The site on this head-tail joining protein posed a mixed chemical problem: nonpolar side chains lay among polar and charged ones, spread over a helical face and the neighbouring strands and loops. A nanobody had to cover the former while leaving the latter access to water or a bonding partner. All structures and binding effects described here were predicted by computation, not measured.

Target sequence: MAKSPLDAMKAQIAKGFKGKLRKGMIRRMVPGTGVDDFGDPVGMVPADFSFEGIRESFDASWAASAGIPSTDVGILVLLGSTAVEPKQGDTVQIEGMWHQVRRVLDIDPAGASMRLQAYEVSAP

Starting nanobody: EVQLVESGGGLVQAGGSLRLSCAASGSISNFIVMGWYRQAPGKQRVVVASIVSDGNTAYSNSVKGRFTISRDNAKNTVYLQMNSLKPEDTAVYYCWLLLLGSGSYWGQGTQVTVSS

Predicted starting complex, target first:
């Protein structure tokens, strides 16, 4: 069967990132199920999802024009490499450092990659 | 920040040729993919052709054998050579660029109209 044009572009994007990505982990707090040792409903618990991506500094001129704090970094996520789409509120480990996701900056038009704005935090 | 400016669109008879250009305002040495999308009236914007930083190209089935994507590194420019044009190629053509560390950029589009 012929592949869709979007599938071809996703493959091209993944090919362009080949050799430039690191392994990382997305941590999301999700509702737990059941009860704790005291019979109370379990609250939010962590769920971890692997991904491939890269931690980057923003271009200084662009970051200044976009109002991005100097403490923030970019994290690129190859969406085909993970089971979840990252979002505000997630924490992300990459290159040995944990980050709080501040927001999603953009998704490429083919839906292959996403850029996050994040800042470093202590390991959760 | 990078700006993309497309040129080379216009009106052409079926069977004719056009060459689209997309000039980038800054360095694109860190690009991941450059490409062309098109949007026909009443339709969604779709991929036409792409070129990866390693030189690999890909084309939609509807344009294979008729269109060729290429680049000129010295001029920060990507081209789309469109041969054997058909009325169904009528669309606004958009240049698209994905840069490592900066995200993606669109041009403003250039109209291509192919008359029968």
């Amino acid at each position: 069967m012929a592949k869709s044009p979007l599938d071809a572009m996703k493959a091209q994007i993944a090919k362009g990132f080949k050799g430039k990505l690191r392994k990382g982990m997305i941590r999301r707090m999700v509702p737990g199920t059941g009860v704790d040792d005291f019979g109370d409903p379990v609250g939010m618990v962590p769920a971890d999802f692997s991904f491939e991506g890269i931690r980057e500094s923003f271009d200084a001129s662009w970051a200044a024009s976009a109002g991005i704090p100097s403490t923030d970094v970019g994290i690129l996520v190859l969406l085909g490499s993970t089971a979840v789409e990252p979002k505000q509120g997630d924490t992300v480990q990459i290159e040995g450092m944990w980050h709080q996701v501040r927001r999603v900056l953009d998704i490429d038009p083919a839906g292959a990659s996403m850029r996050l704005q994040a800042y470093e935090v202590s390991a959760p | 920040e990078v700006q993309l400016v497309e040129s080379g669109g216009g009106l052409v008879q079926a069977g004719g040729s056009l060459r689209l250009s997309c000039a980038a305002s800054g360095s694109i040495s860190n690009f991941i993919v450059m490409g062309w999308y098109r949007q026909a009236p009443g339709k969604q914007r779709v991929v036409v052709a792409s070129i990866v930083s390693d030189g690999n190209t890909a084309y939609s089935n509807s344009v294979k054998g008729r269109f060729t994507i290429s680049r000129d590194n010295a001029k920060n420019t990507v081209y789309l050579q469109m041969n054997s044009l058909k009325p169904e190629d009528t669309a606004v053509y958009y240049c698209w660029l994905l840069l490592l560390g900066s995200g993606s950029y669109w041009g403003q589009g250039t109209q291509v109209t192919v008359s029968s």

Residues were numbered sequentially along each chain, without an antibody scheme. Each candidate was made from and compared with the template, the best design up to that point.

The first candidate, V52F, changed a CDR2 valine that rested against target Gln12 and Lys15. Its predicted effect on binding, judged against the template, was a large reduction. No reliable pose emerged, perhaps because the ring needed more room than the helix allowed.

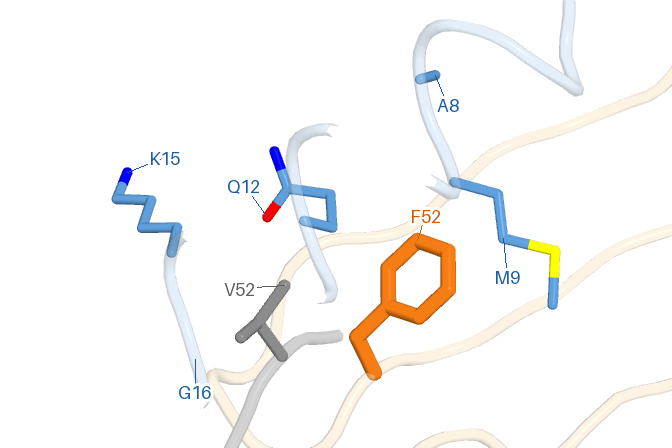
V52F near target Gln12, Lys15 and Gly16, with the old side chain gray, the new one orange and target residues blue. The close-ups each come from a single predicted structure, whose polar contacts are dashed; a bond that most other predictions lack is treated as absent in the text.

V33H replaced a CDR1 valine touching target Gln12 and Ile13. The consequence was much worse predicted binding. The complex could not be placed with confidence; a larger, polar ring may have been a poor partner for the isoleucine.

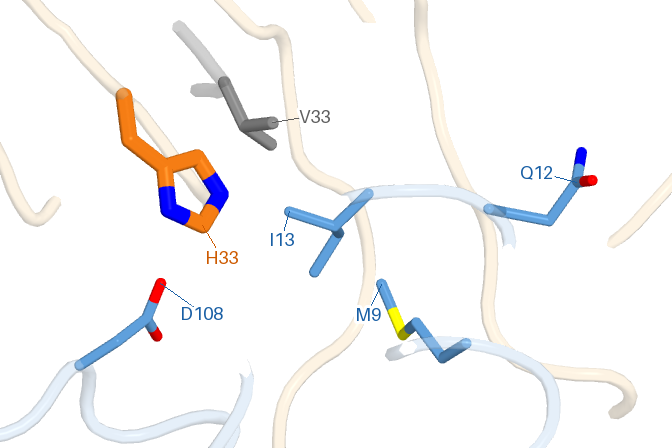
V33H with target Met9, Gln12, Ile13 and Asp108.

W96F altered the CDR3 tryptophan spanning target Met9, Ile13, Asp108 and Pro109. Owing to this substitution, the modelled complex weakened greatly and had no dependable geometry. Phenylalanine was possibly too small to bridge helix and loop.

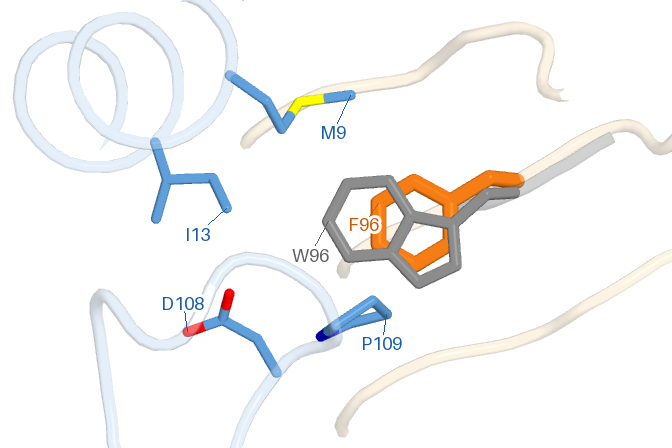
W96F with target Met9, Ile13, Asp108 and Pro109.

I51F changed a CDR2 residue that only grazed target Gln12. In this variant, predicted recognition was far poorer than in the template. No trustworthy pose resulted, and so marginal a contact did not explain the loss.

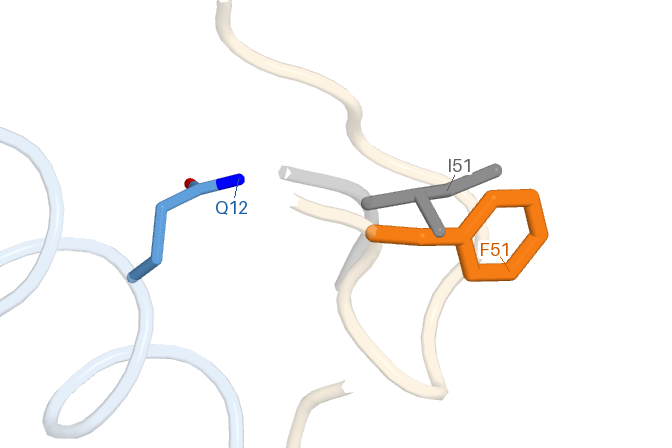
I51F beside target Gln12.

G101R was tried in CDR3, where the glycine backbone hydrogen-bonded to target Arg115. Binding rose, per the model. Arginine lay against target Ile54, hydrogen-bonded to the backbones of Arg55 and Ser57, and formed a salt bridge with Glu95. Binder Asp54 also paired with target Lys15. These gains apparently outweighed lost bonds to target Arg115 and like-charge encounters, including one with target Arg22. This candidate became the template.

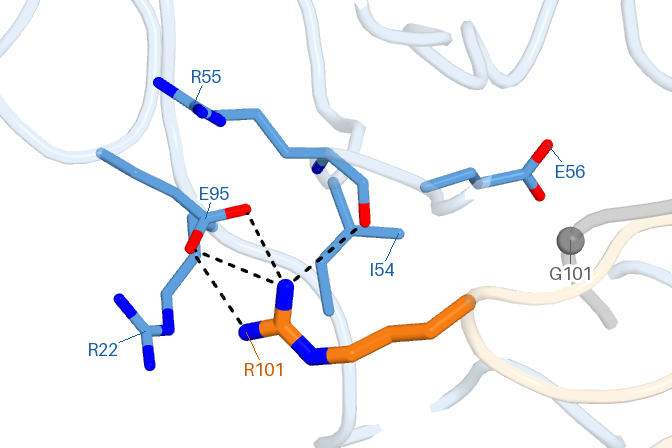
G101R among target Arg22, Ile54, Arg55, Glu56 and Glu95.

D54P replaced the CDR2 aspartate now paired with target Lys15. The computed effect was a large reduction in binding. The pose shifted, and proline merely brushed target Lys20. Losing the salt bridge and constraining the loop backbone could both have contributed.

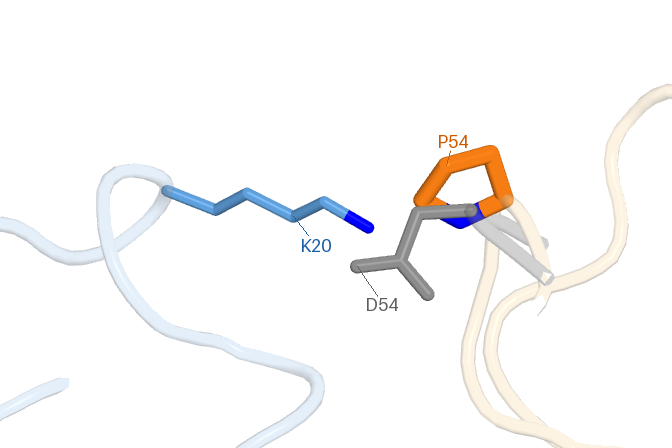
D54P near target Lys20, with the old binder laid onto the new pose.

A58L enlarged a CDR2 alanine that touched target Gln12. Predicted binding held, and the template was kept. Leucine additionally reached target Ala8 and Met9, but binder Val33 lost its contact with that methionine and binder Asn56 its backbone bond to target Gln12, suggesting an even trade.

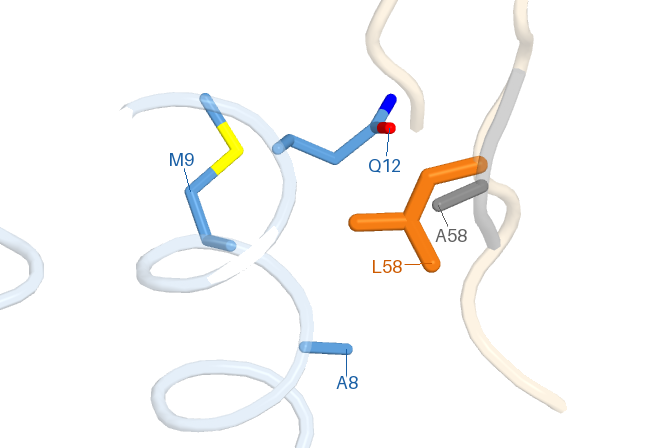
A58L with target Ala8, Met9 and Gln12.

L100H changed a CDR3 leucine lying against target Phe17, Lys20 and Ile54. With this substitution, the predicted complex weakened sharply. In a shifted pose, histidine kept target Phe17 and hydrogen-bonded to Glu56, but left Lys20 and Ile54. The new polar bond probably could not replace leucine's nonpolar fit.

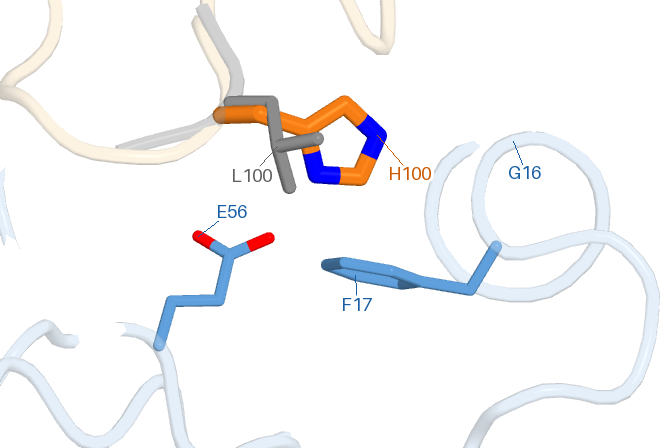
L100H near target Gly16, Phe17 and Glu56, with the old binder laid onto the new pose.

S104H replaced a CDR3 serine that had no persistent target contact. In this variant, modelled recognition improved over the template. Histidine settled against target Asp108 and Pro109, likely adding useful contact at an idle position, although binder Val33 lost touch with target Met9. The substitution was carried forward with G101R.

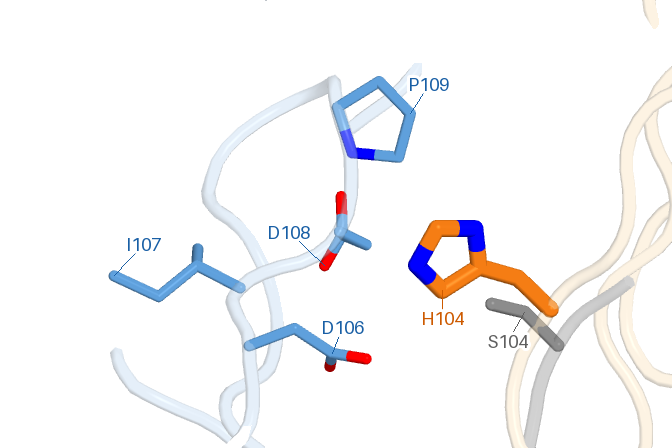
S104H beside target Asp106, Ile107, Asp108 and Pro109.

N56Y was tried in CDR2, where asparagine touched target Lys15 and bonded through its backbone to Gln12. Predicted binding dropped. Tyrosine preserved both interactions and added packing against target Gln12, so the contacts left the decline unexplained.

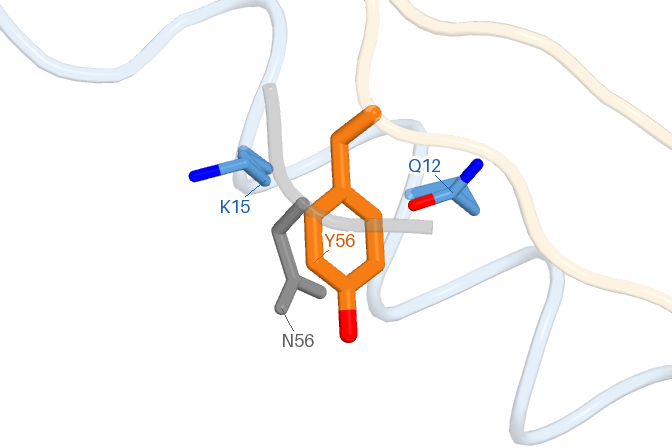
N56Y with target Gln12 and Lys15.

S102N changed a CDR3 serine in only faint contact with target Glu56 and Arg115. Its computed effect on binding was an improvement. The residue gained a backbone hydrogen bond to target Glu56, so asparagine may have helped by favoring a suitable loop conformation. It joined the template.

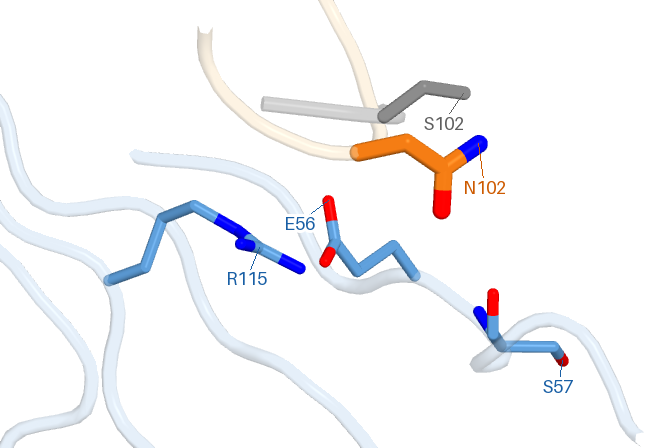
S102N near target Glu56, Ser57 and Arg115.

V52T revisited the CDR2 valine, by then touching only target Gln12. Modelled binding stayed about the same. Threonine touched target Gln12 and Gly16, while binder Asp54 lost its salt bridge. A branched shape close to valine's probably explained the tolerance, and the template remained unchanged.

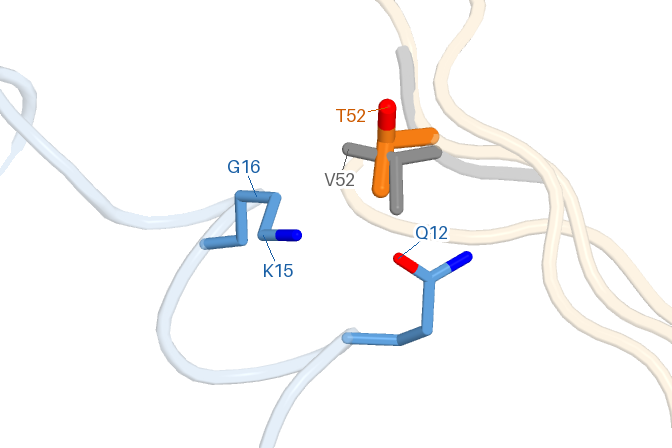
V52T with target Gln12, Lys15 and Gly16.

L100Y replaced the CDR3 leucine, now seated on target Phe17 and Ile54. Owing to the change, the computed complex weakened greatly. Tyrosine retained both partners and hydrogen-bonded to the backbone of target Lys20, while binder Ser53 lost its bond to that lysine. Together with L100H, this suggested that polar rings suited the patch poorly even when they found a hydrogen bond.

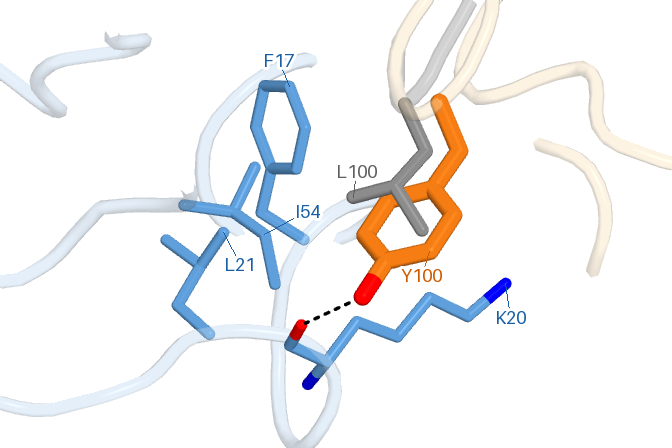
L100Y among target Phe17, Lys20, Leu21 and Ile54.

V52H put histidine in place of the valine beside target Gln12. Predicted recognition was far poorer than in the template. No convincing pose was found, which fitted the idea of limited room at this position.

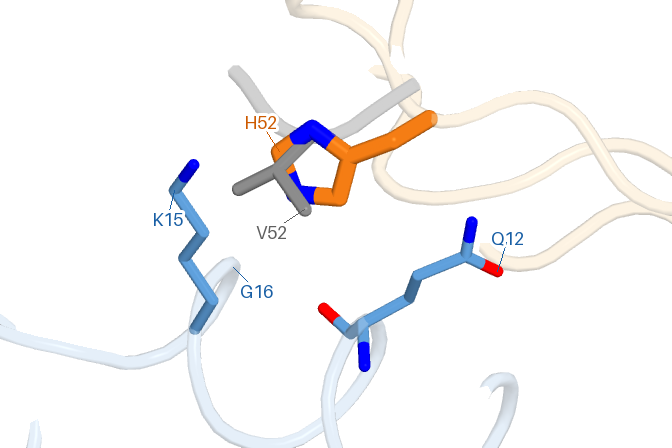
V52H with target Gln12, Lys15 and Gly16.

G103W was tried at a CDR3 glycine that skimmed target Glu56 and Arg115. Binding fell steeply, per the model. Tryptophan leaned on target Arg115, and the contacts offered no clear cause for the fall. The loop may have needed glycine's flexibility or small size.

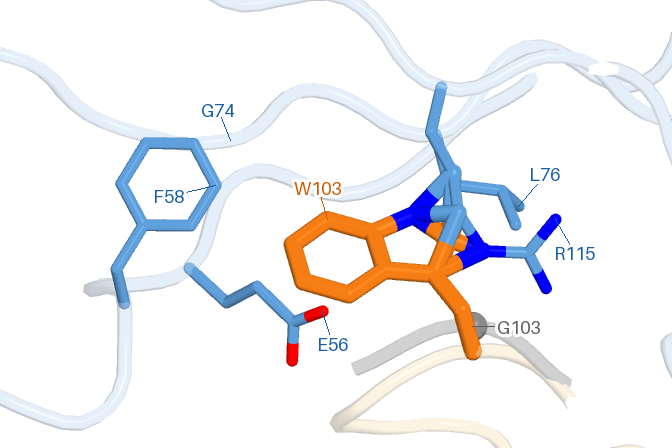
G103W near target Glu56, Phe58, Leu76 and Arg115.

S50E replaced a CDR2 serine that touched target Met9 and hydrogen-bonded to Gln12. The predicted effect was a large reduction in binding. The pose moved, and glutamate lay against target Met9 and Ile13, close to Asp108, without the hydrogen bond. Placing a carboxylate between nonpolar groups and another acid was probably costly.

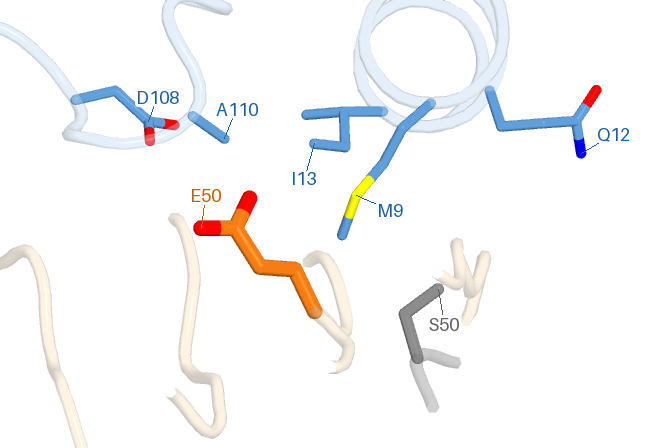
S50E near target Met9, Gln12, Ile13 and Asp108, with the old binder laid onto the new pose.

V52F was repeated on the updated template, where valine contacted target Gln12. Modelled binding again worsened greatly. This time a pose formed: phenylalanine reached target Gln12 and Ile13, but binder Tyr37 and Ser50 lost target Met9, and the serine also lost its hydrogen bond. The ring seemed to fit only at its neighbours' expense.

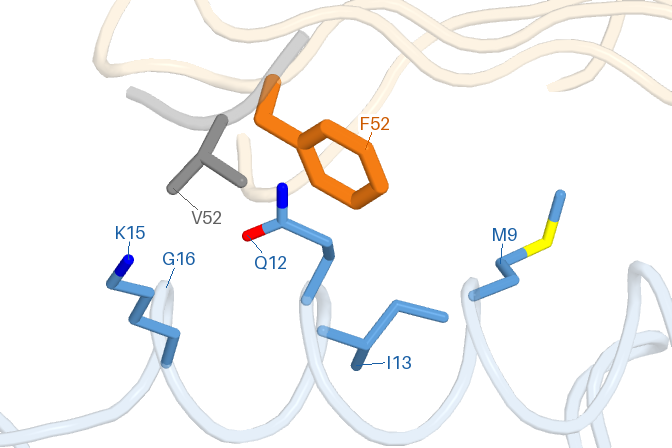
V52F among target Met9, Gln12, Ile13, Lys15 and Gly16.

The best design carried G101R, S104H and S102N. It had a confidently modelled interface and was predicted to bind far better than the starting nanobody.

Final sequence: EVQLVESGGGLVQAGGSLRLSCAASGSISNFIVMGWYRQAPGKQRVVVASIVSDGNTAYSNSVKGRFTISRDNAKNTVYLQMNSLKPEDTAVYYCWLLLLRNGHYWGQGTQVTVSS

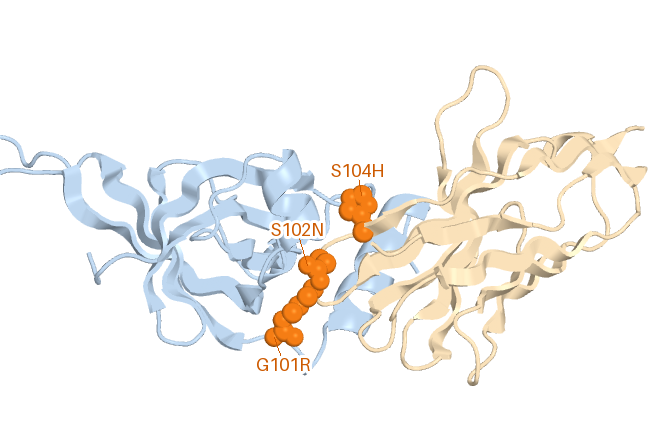
The whole final complex, with the target pale blue, the binder pale orange and side chains that differ from the start as orange spheres.

Overall, the predictions favored nonpolar cover over target Met9, Ile13, Phe17 and Pro109, supplied by binder Ile32, Val33, Tyr37, Val47, Trp96, Leu98, Leu100 and Trp106. Where this cover was tested, they preferred valine at 33, tryptophan at 96 and leucine at 100. In CDR2, they favored small, neutral Ser50 bonding to target Gln12, valine or threonine at 52, and Asp54 opposite target Lys15.

The predicted gains all came from CDR3 positions whose side chains had contributed little contact. In the final model, binder Arg101 lay along target Ile54 and Glu56 and bonded to the Arg55 backbone, although its earlier salt bridge was gone. Binder Asn102 offered a backbone bond to target Glu56, and binder His104 a ring against target Asp108 and Pro109. The predictions argued against the aromatic substitutions tried at binder positions 33, 51, 52, 56, 100 and 103, a smaller ring at 96, proline at 54 and glutamate at 50.